# Fitting a minibinder to a Pseudomonas DUF2300 domain

The surface this binder covers is a short exposed strand, the loops around it and parts of nearby helices. It belongs to a DUF2300 domain-containing protein from Pseudomonas, and the binder is a 91-residue miniprotein.

Target sequence: MDNPVASCEALPAAQDWLQKQRRGWRQRLESEVGYNEVNTFAVCRLAFGNPYVDRERQRIYVRGVLSLQDRLDLTHEYLHLAFDAHPNGQDETYIEGLARHLLLE

Starting binder: SGILLKSFSKKEKVTVKGKEYDAFLVVNILENSKGNLVLDKAMGFFKNGVLAKEISSKKEYLKKYLKKVIKMARKNLSKYFESFVEIFRAQ

Predicted complex (target, then binder):
Amino acid sequence: MDNPVASCEALPAAQDWLQKQRRGWRQRLESEVGYNEVNTFAVCRLAFGNPYVDRERQRIYVRGVLSLQDRLDLTHEYLHLAFDAHPNGQDETYIEGLARHLLLE
Amino acid sequence: SGILLKSFSKKEKVTVKGKEYDAFLVVNILENSKGNLVLDKAMGFFKNGVLAKEISSKKEYLKKYLKKVIKMARKNLSKYFESFVEIFRAQ
Repeated sequence: MDNPVASCEALPAAQDWLQKQRRGWRQRLESEVGYNEVNTFAVCRLAFGNPYVDRERQRIYVRGVLSLQDRLDLTHEYLHLAFDAHPNGQDETYIEGLARHLLLE
Repeated sequence: SGILLKSFSKKEKVTVKGKEYDAFLVVNILENSKGNLVLDKAMGFFKNGVLAKEISSKKEYLKKYLKKVIKMARKNLSKYFESFVEIFRAQ
């Protein structure tokens, strides 16, 4: 059986939403230590389980983009990629806090 | 939940209450905080290519079948760490 992680069912609406938000967040995020804007990524549908990031393939796996929780998950995982070169990228409290700041404040 | 380092999966045909499903069992090795490695375990039951959401949310079935996948993941995890150590020594 093929590993579900090895495939990507595209989520174009989520991809477009995130790319738009990334541009809108640019000025706010450039002041964060360790932030490197990610130029190339794919957003893939996660049929079950918890959202995550595949760094090697530059893929973000999420359920969707329709709800606030979906958008929070998508933002959270994007930030893992964007901070990958810094210890903050592995700090779940920092990443979730920043994601909430971007979406809710 | 974090950055994927490795993923292991298994598909099995299973019967639950007289109905046959394709059960996808996945174990993801994630790095989530300060280099911690975490096993993120998930299972989905599919009927005719469609996720059966009610049965896929039940913890009793997850426990029953996930032990098989965790055993396989532990075996491959050992090989993964051995290979990772060799990469360090080559540098």

At the start, the binder's first residues pair backbone to backbone with the target's Pro51 and Val53. Its sheet lies over the target's Phe48, and a turn reaches the target's Gln90. All structures and binding effects here come from computer prediction, with nothing measured.

Each candidate adds binder mutations to the running best and is compared with it. The mutations are kept only if it ranks better.

## The sheet over the target's Phe48 loop

The first candidate combines S9E, F24H, A42S and K53E, and ranks far better. The binder's Glu9 settles against the target's Pro4, where serine only grazed the N-terminal tail. On the binder's sheet, His24 keeps a ring against the target's Phe48, Ser42 touches it more lightly than alanine did, and Glu53 makes no lasting contact. No single mutation can take the credit, and all four carry forward.

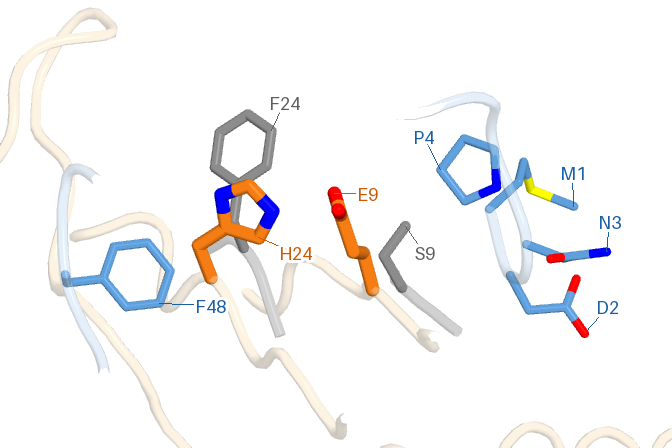
F24H and S9E by the target's Met1 to Pro4 and Phe48, with old side chains gray, new ones orange and target residues blue. Throughout, dashed lines are the polar contacts of just the one model drawn; some don't hold up in repeat predictions, and the text doesn't count them.

With I3V, F8Y, D40G and F46I, the design ranks far worse and has no reliable pose. The binder's Ile3 had packed against the target's Val53, Arg55 and Gln90, its Asp40 had hydrogen-bonded to Asn50, and its Phe46 had rested on Phe48. Shrinking all three may remove too much contact.

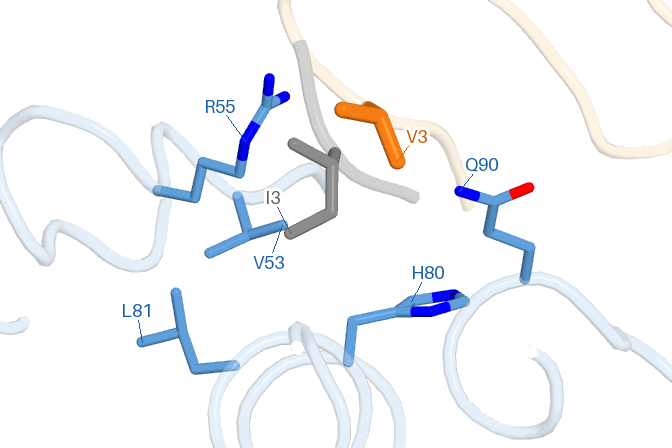
I3V among the target's Val53, Arg55, His80, Leu81 and Gln90.

D40N paired with L62P ranks worse. The binder's Asn40 loses the hydrogen bond to the target's Asn50. Binder position 62 is away from the target, but proline lacks the backbone NH that strands pair with, so it may disturb the sheet.

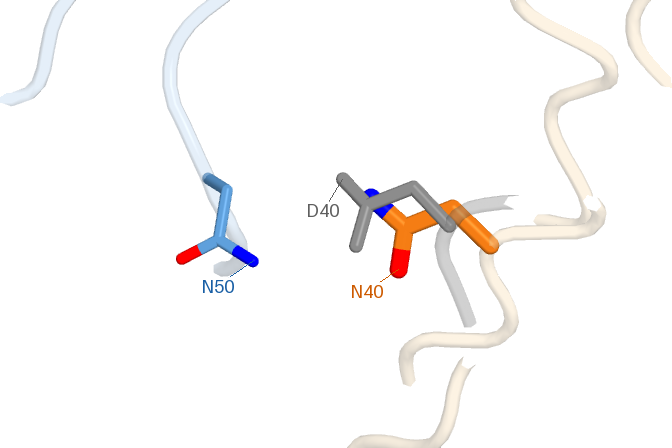
D40N beside the target's Asn50.

Next come L4F, E31D, S33A and D40E, which rank far worse, leaving the placement uncertain. The binder's Leu4 had packed on the target's Tyr52, and a ring could crowd the strand pairing there. The shorter Asp31 might also fall short of the target's Arg55, the glutamate's salt-bridge partner.

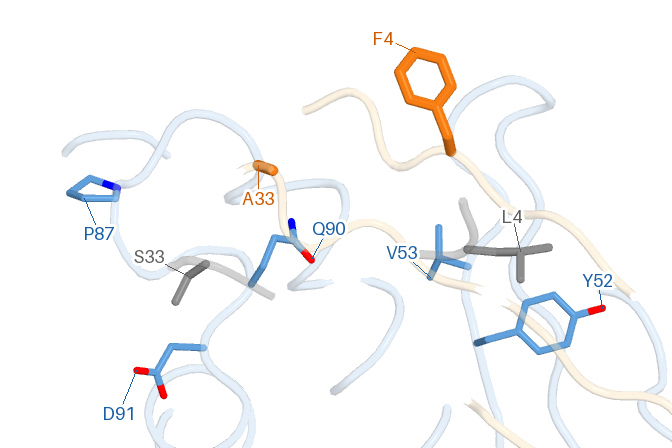
L4F and S33A, laid onto the earlier design's pose, near the target's Tyr52, Val53 and Gln90.

D40N returns with I55V, ranks far better and becomes the running best. The binder's Asn40 again only brushes the target's Asn50, and its Val55 has no steady contact. Elsewhere, new backbone hydrogen bonds join binder Ser7 to target Asn3 and binder Asn32 to target Glu92, while the salt bridge to the target's Arg55 goes. Local contacts don't explain the gain, though it casts suspicion on the proline in the earlier D40N candidate.

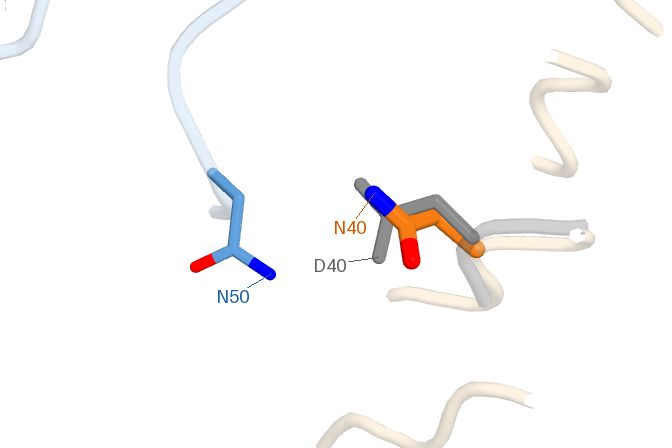
D40N and the target's Asn50.

The set F8L, S42Y, S56Q and R74K ranks far worse, with no dependable complex. The binder's Ser42 now sits against the target's Phe48, where tyrosine may not fit. Its Phe8 and Arg74 both held the target's Asp2, so that anchor is altered too.

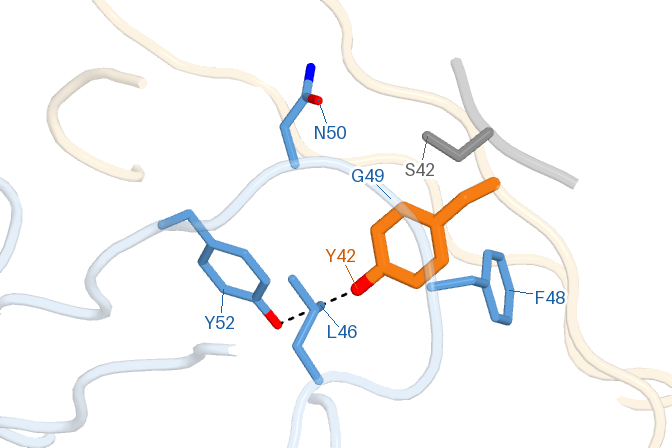
S42Y by the target's Phe48, Gly49, Asn50 and Tyr52.

## The first strand and its neighbors in the sheet

L5I, S7E, F8L and F46L together rank far worse, and the model cannot place the binder with confidence. The leucines replace rings that lay on the target's Asp2 and Phe48. S7E also brings a negative charge near the target's Asp2, which may be unwelcome.

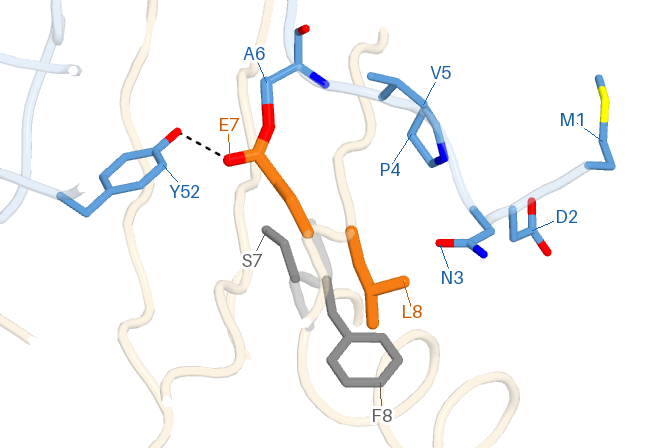
S7E and F8L along the target's Met1 to Ala6 and Tyr52.

A candidate carrying S7T, H24T, S42G and G44K also ranks far worse, its pose unresolved. Threonine adds a branch where the binder's Ser7 paired with the target's Asn3. The other mutations all surround the target's Phe48, removing a ring and a hydroxyl and adding a long, charged side chain.

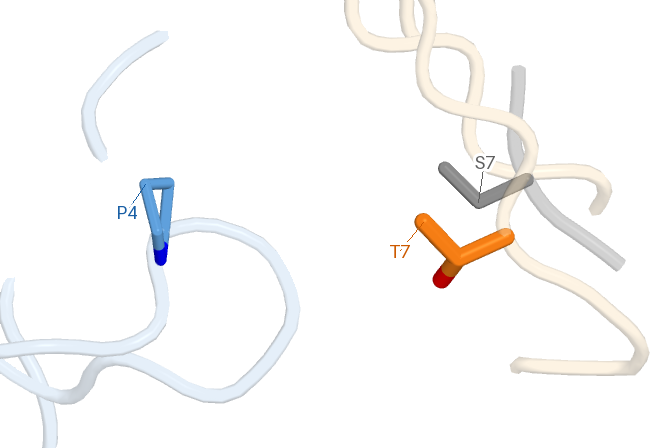
S7T next to the target's Pro4.

For T15I, S42A, M43Q and S56Q, the ranking is far worse and no clear binding mode emerges. Only binder positions 42 and 43 touched the target, both at Phe48, and the starting design had alanine at 42. The contacts offer little explanation.

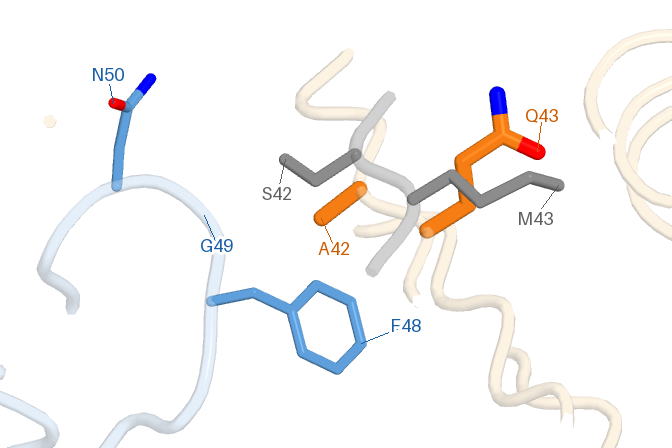
S42A and M43Q near the target's Phe48, Gly49 and Asn50.

L5M with N28V ranks far worse, again without a trustworthy pose. The binder's Leu5 had no stable contact, and its Asn28 only skimmed the target's Tyr52. An effect on the binder's own sheet is possible, but unproven.

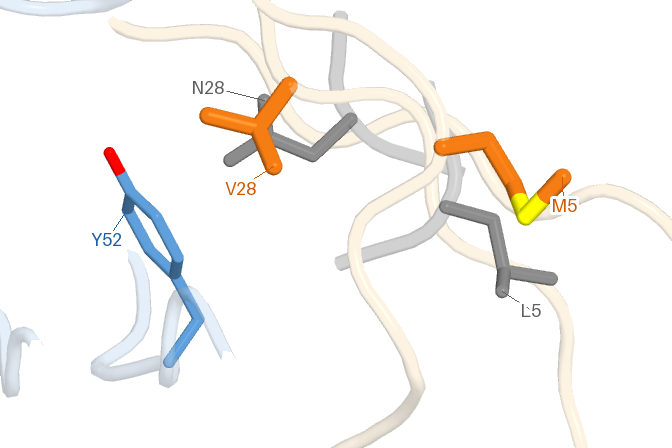
N28V and L5M with the target's Tyr52.

Combining V26Y, S33T, F46Y and E54I ranks far worse and leaves the docking in doubt. Two tyrosines may overfill the space around the target's Phe48. Isoleucine also cannot replace the binder's Glu54, which hydrogen-bonded to the backbone of the target's Gly49 and formed a salt bridge with its Arg63.

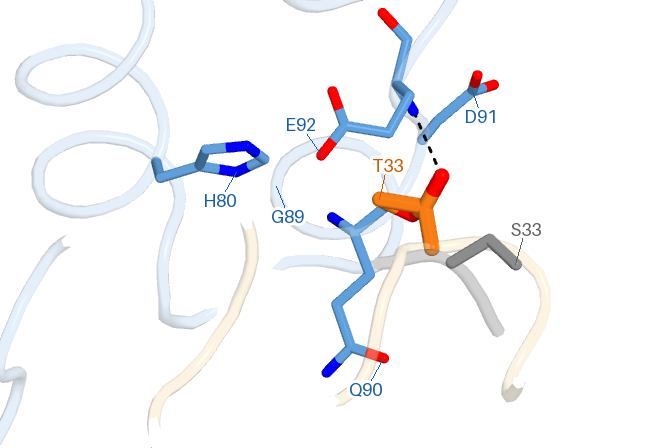
S33T near the target's His80 and Gly89 to Glu92.

## The target's N-terminal tail and the binder's tip

N40D and R74E rank far worse. The binder's Asp40 regains its hydrogen bond to the target's Asn50, but Glu74 on the binder's helix loses arginine's salt bridge to the target's Asp2 and scarcely reaches Met1. The backbone bond to the target's Asn3 goes too. Like charges probably push the tail away.

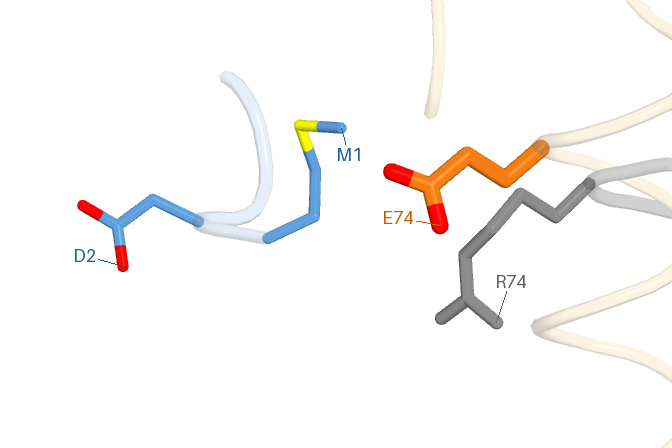
R74E beside the target's Met1 and Asp2.

The mutations S1N, L5V, N40D and E54G rank far worse. The bond to the target's Asn50 returns again, but the binder's Asn1 loses serine's side-chain bond to the backbone of the target's Pro51. Binder Gly54 gives up the target's Phe48, Gly49 and Arg63. The restored bond evidently cannot offset the other changes.

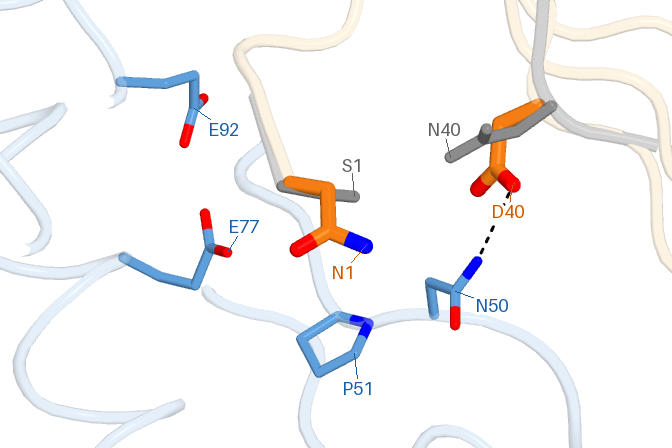
S1N and N40D with the target's Asn50, Pro51, Glu77 and Glu92.

S1E, I3L, L4G and V26E yield a design that ranks far worse and lacks a convincing pose. The binder's first residue sat by the target's Glu77, likely a poor place for another acid. Glycine removes the packing on the target's Tyr52 and Asp54, and Glu26 puts charge where valine met its Phe48.

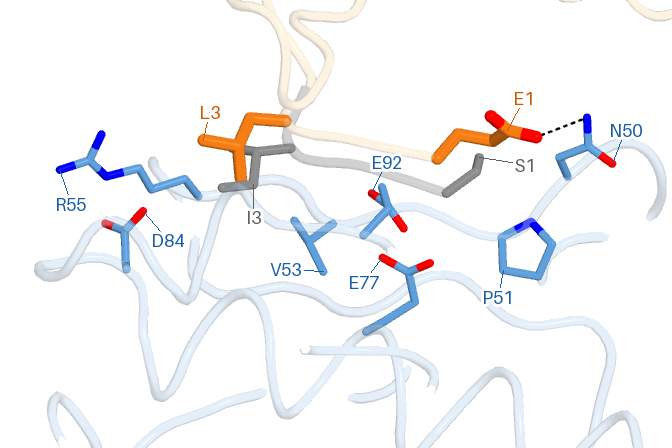
S1E and I3L near the target's Pro51, Val53, Arg55 and Glu77.

The candidate with K6R, S7D, E9D and R74E ranks far worse. The binder's Asp7 and Asp9 now meet the target's Val5 instead of Asn3 and Pro4. Its Arg6 only grazes the target's Asp2, and its Glu74 loses that residue altogether. The added negative charge may shift the tail out of register.

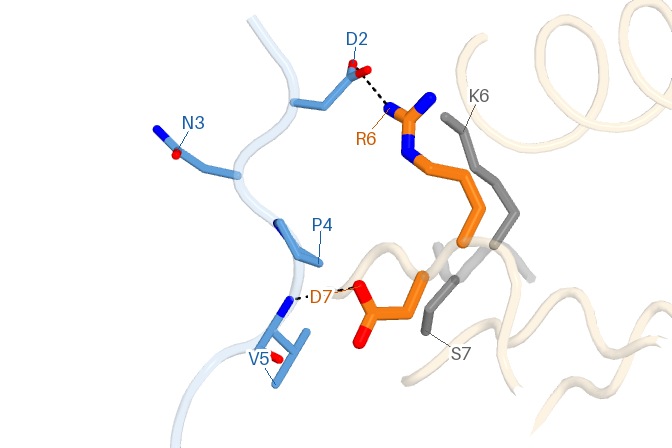
S7D and K6R along the target's Asp2 to Val5.

## Around the target's Arg55 and Gln90

K6S plus E31R ranks far worse. Both new side chains gain hydrogen bonds, binder Ser6 to target Asn3 and binder Arg31 to target Gln90. However, Arg31 lies close to the target's positive Arg55, and the binder's tip loses contacts with the target's Pro51, Glu77 and His80. Repulsion is a plausible cause.

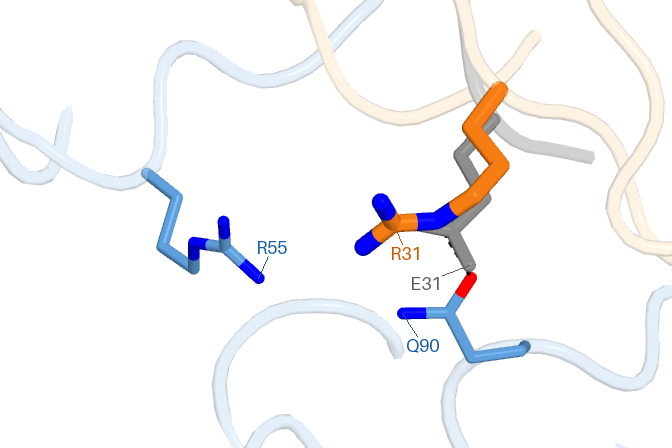
E31R with the target's Arg55 and Gln90.

S1K, F8L, L30S and R74A rank far worse, and the binder finds no well-defined position. The mutations alter both side chains that held the target's Asp2, remove the hydroxyl that bonded to its Pro51, and shrink the leucine on its Tyr52. Any of these could matter.

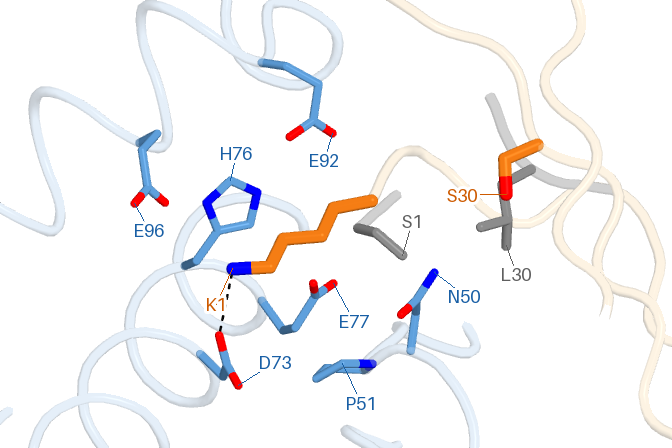
S1K and L30S near the target's Asn50, Pro51, His76 and Glu77.

With I3Q, N32Y, L51V and E54I, the result ranks far worse and the predicted arrangement is unreliable. Polar glutamine replaces the binder's Ile3, which nestled among the target's Val53, Arg55, His80 and Gln90. Tyrosine adds bulk by the target's Glu92, and the other two mutations reshape the cover over its Phe48.

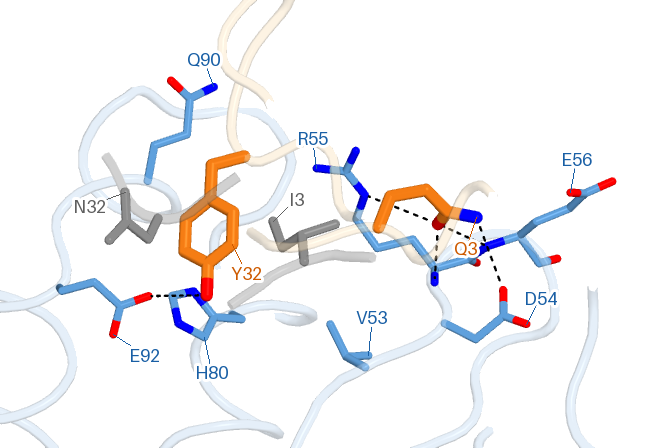
I3Q and N32Y near the target's Val53, Arg55, His80, Gln90 and Glu92.

E31D with R74H ranks worse. The binder's shorter Asp31 hardly reaches the target's Gln90, and its His74 lets go of the target's Asp2. The backbone bond to the target's Asn3 disappears again, suggesting that arginine's reach and charge help hold the tail.

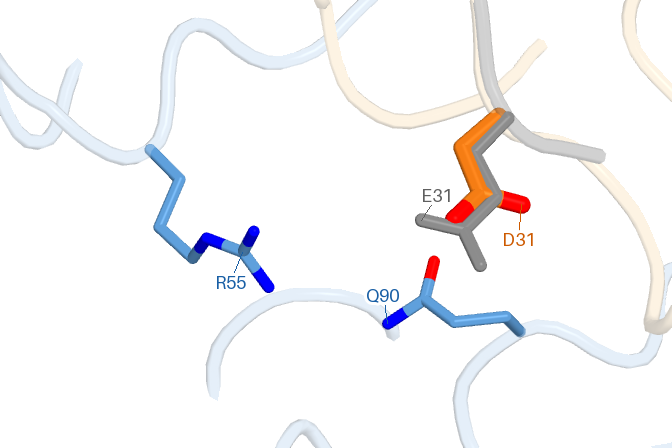
E31D by the target's Arg55 and Gln90.

## What this surface wants

The best design overall carries S9E, F24H, D40N, A42S, K53E and I55V. It ranks far better than the start, and its interface is predicted with confidence.

Final binder: SGILLKSFEKKEKVTVKGKEYDAHLVVNILENSKGNLVLNKSMGFFKNGVLAEEVSSKKEYLKKYLKKVIKMARKNLSKYFESFVEIFRAQ

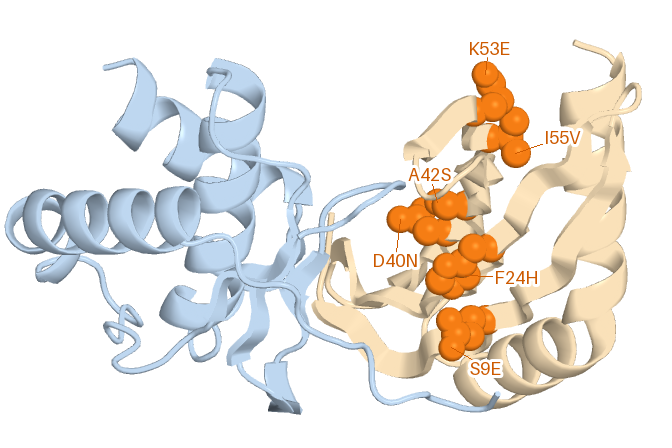
The final complex, with the target pale blue, the binder pale orange and side chains that differ from the start as orange spheres.

The mutations came in groups, so preferences at single positions are inferences. The predictions favor a binder tip that pairs with the target's Pro51 and Val53, using a small hydroxyl at binder position 1 and aliphatic Ile3 and Leu4. They favor cradling the target's Phe48 with the binder's His24, Val26, small Ser42, Phe46 and Leu51, while its Glu54 reaches the target's Arg63.

The target's tail appears to want backbone pairing with the binder's Ser7, packing from its Phe8 and Glu9, and a long cation, Arg74, for its Asp2. The binder's Glu31 to Ser33 hold the target's Gln90 and Glu92. Neutral asparagine serves at binder position 40, even without a hydrogen bond.

The predictions argue against acids at binder positions 7 and 74, positive charge beside the target's Arg55, added bulk around its Phe48, and proline in the binder's sheet.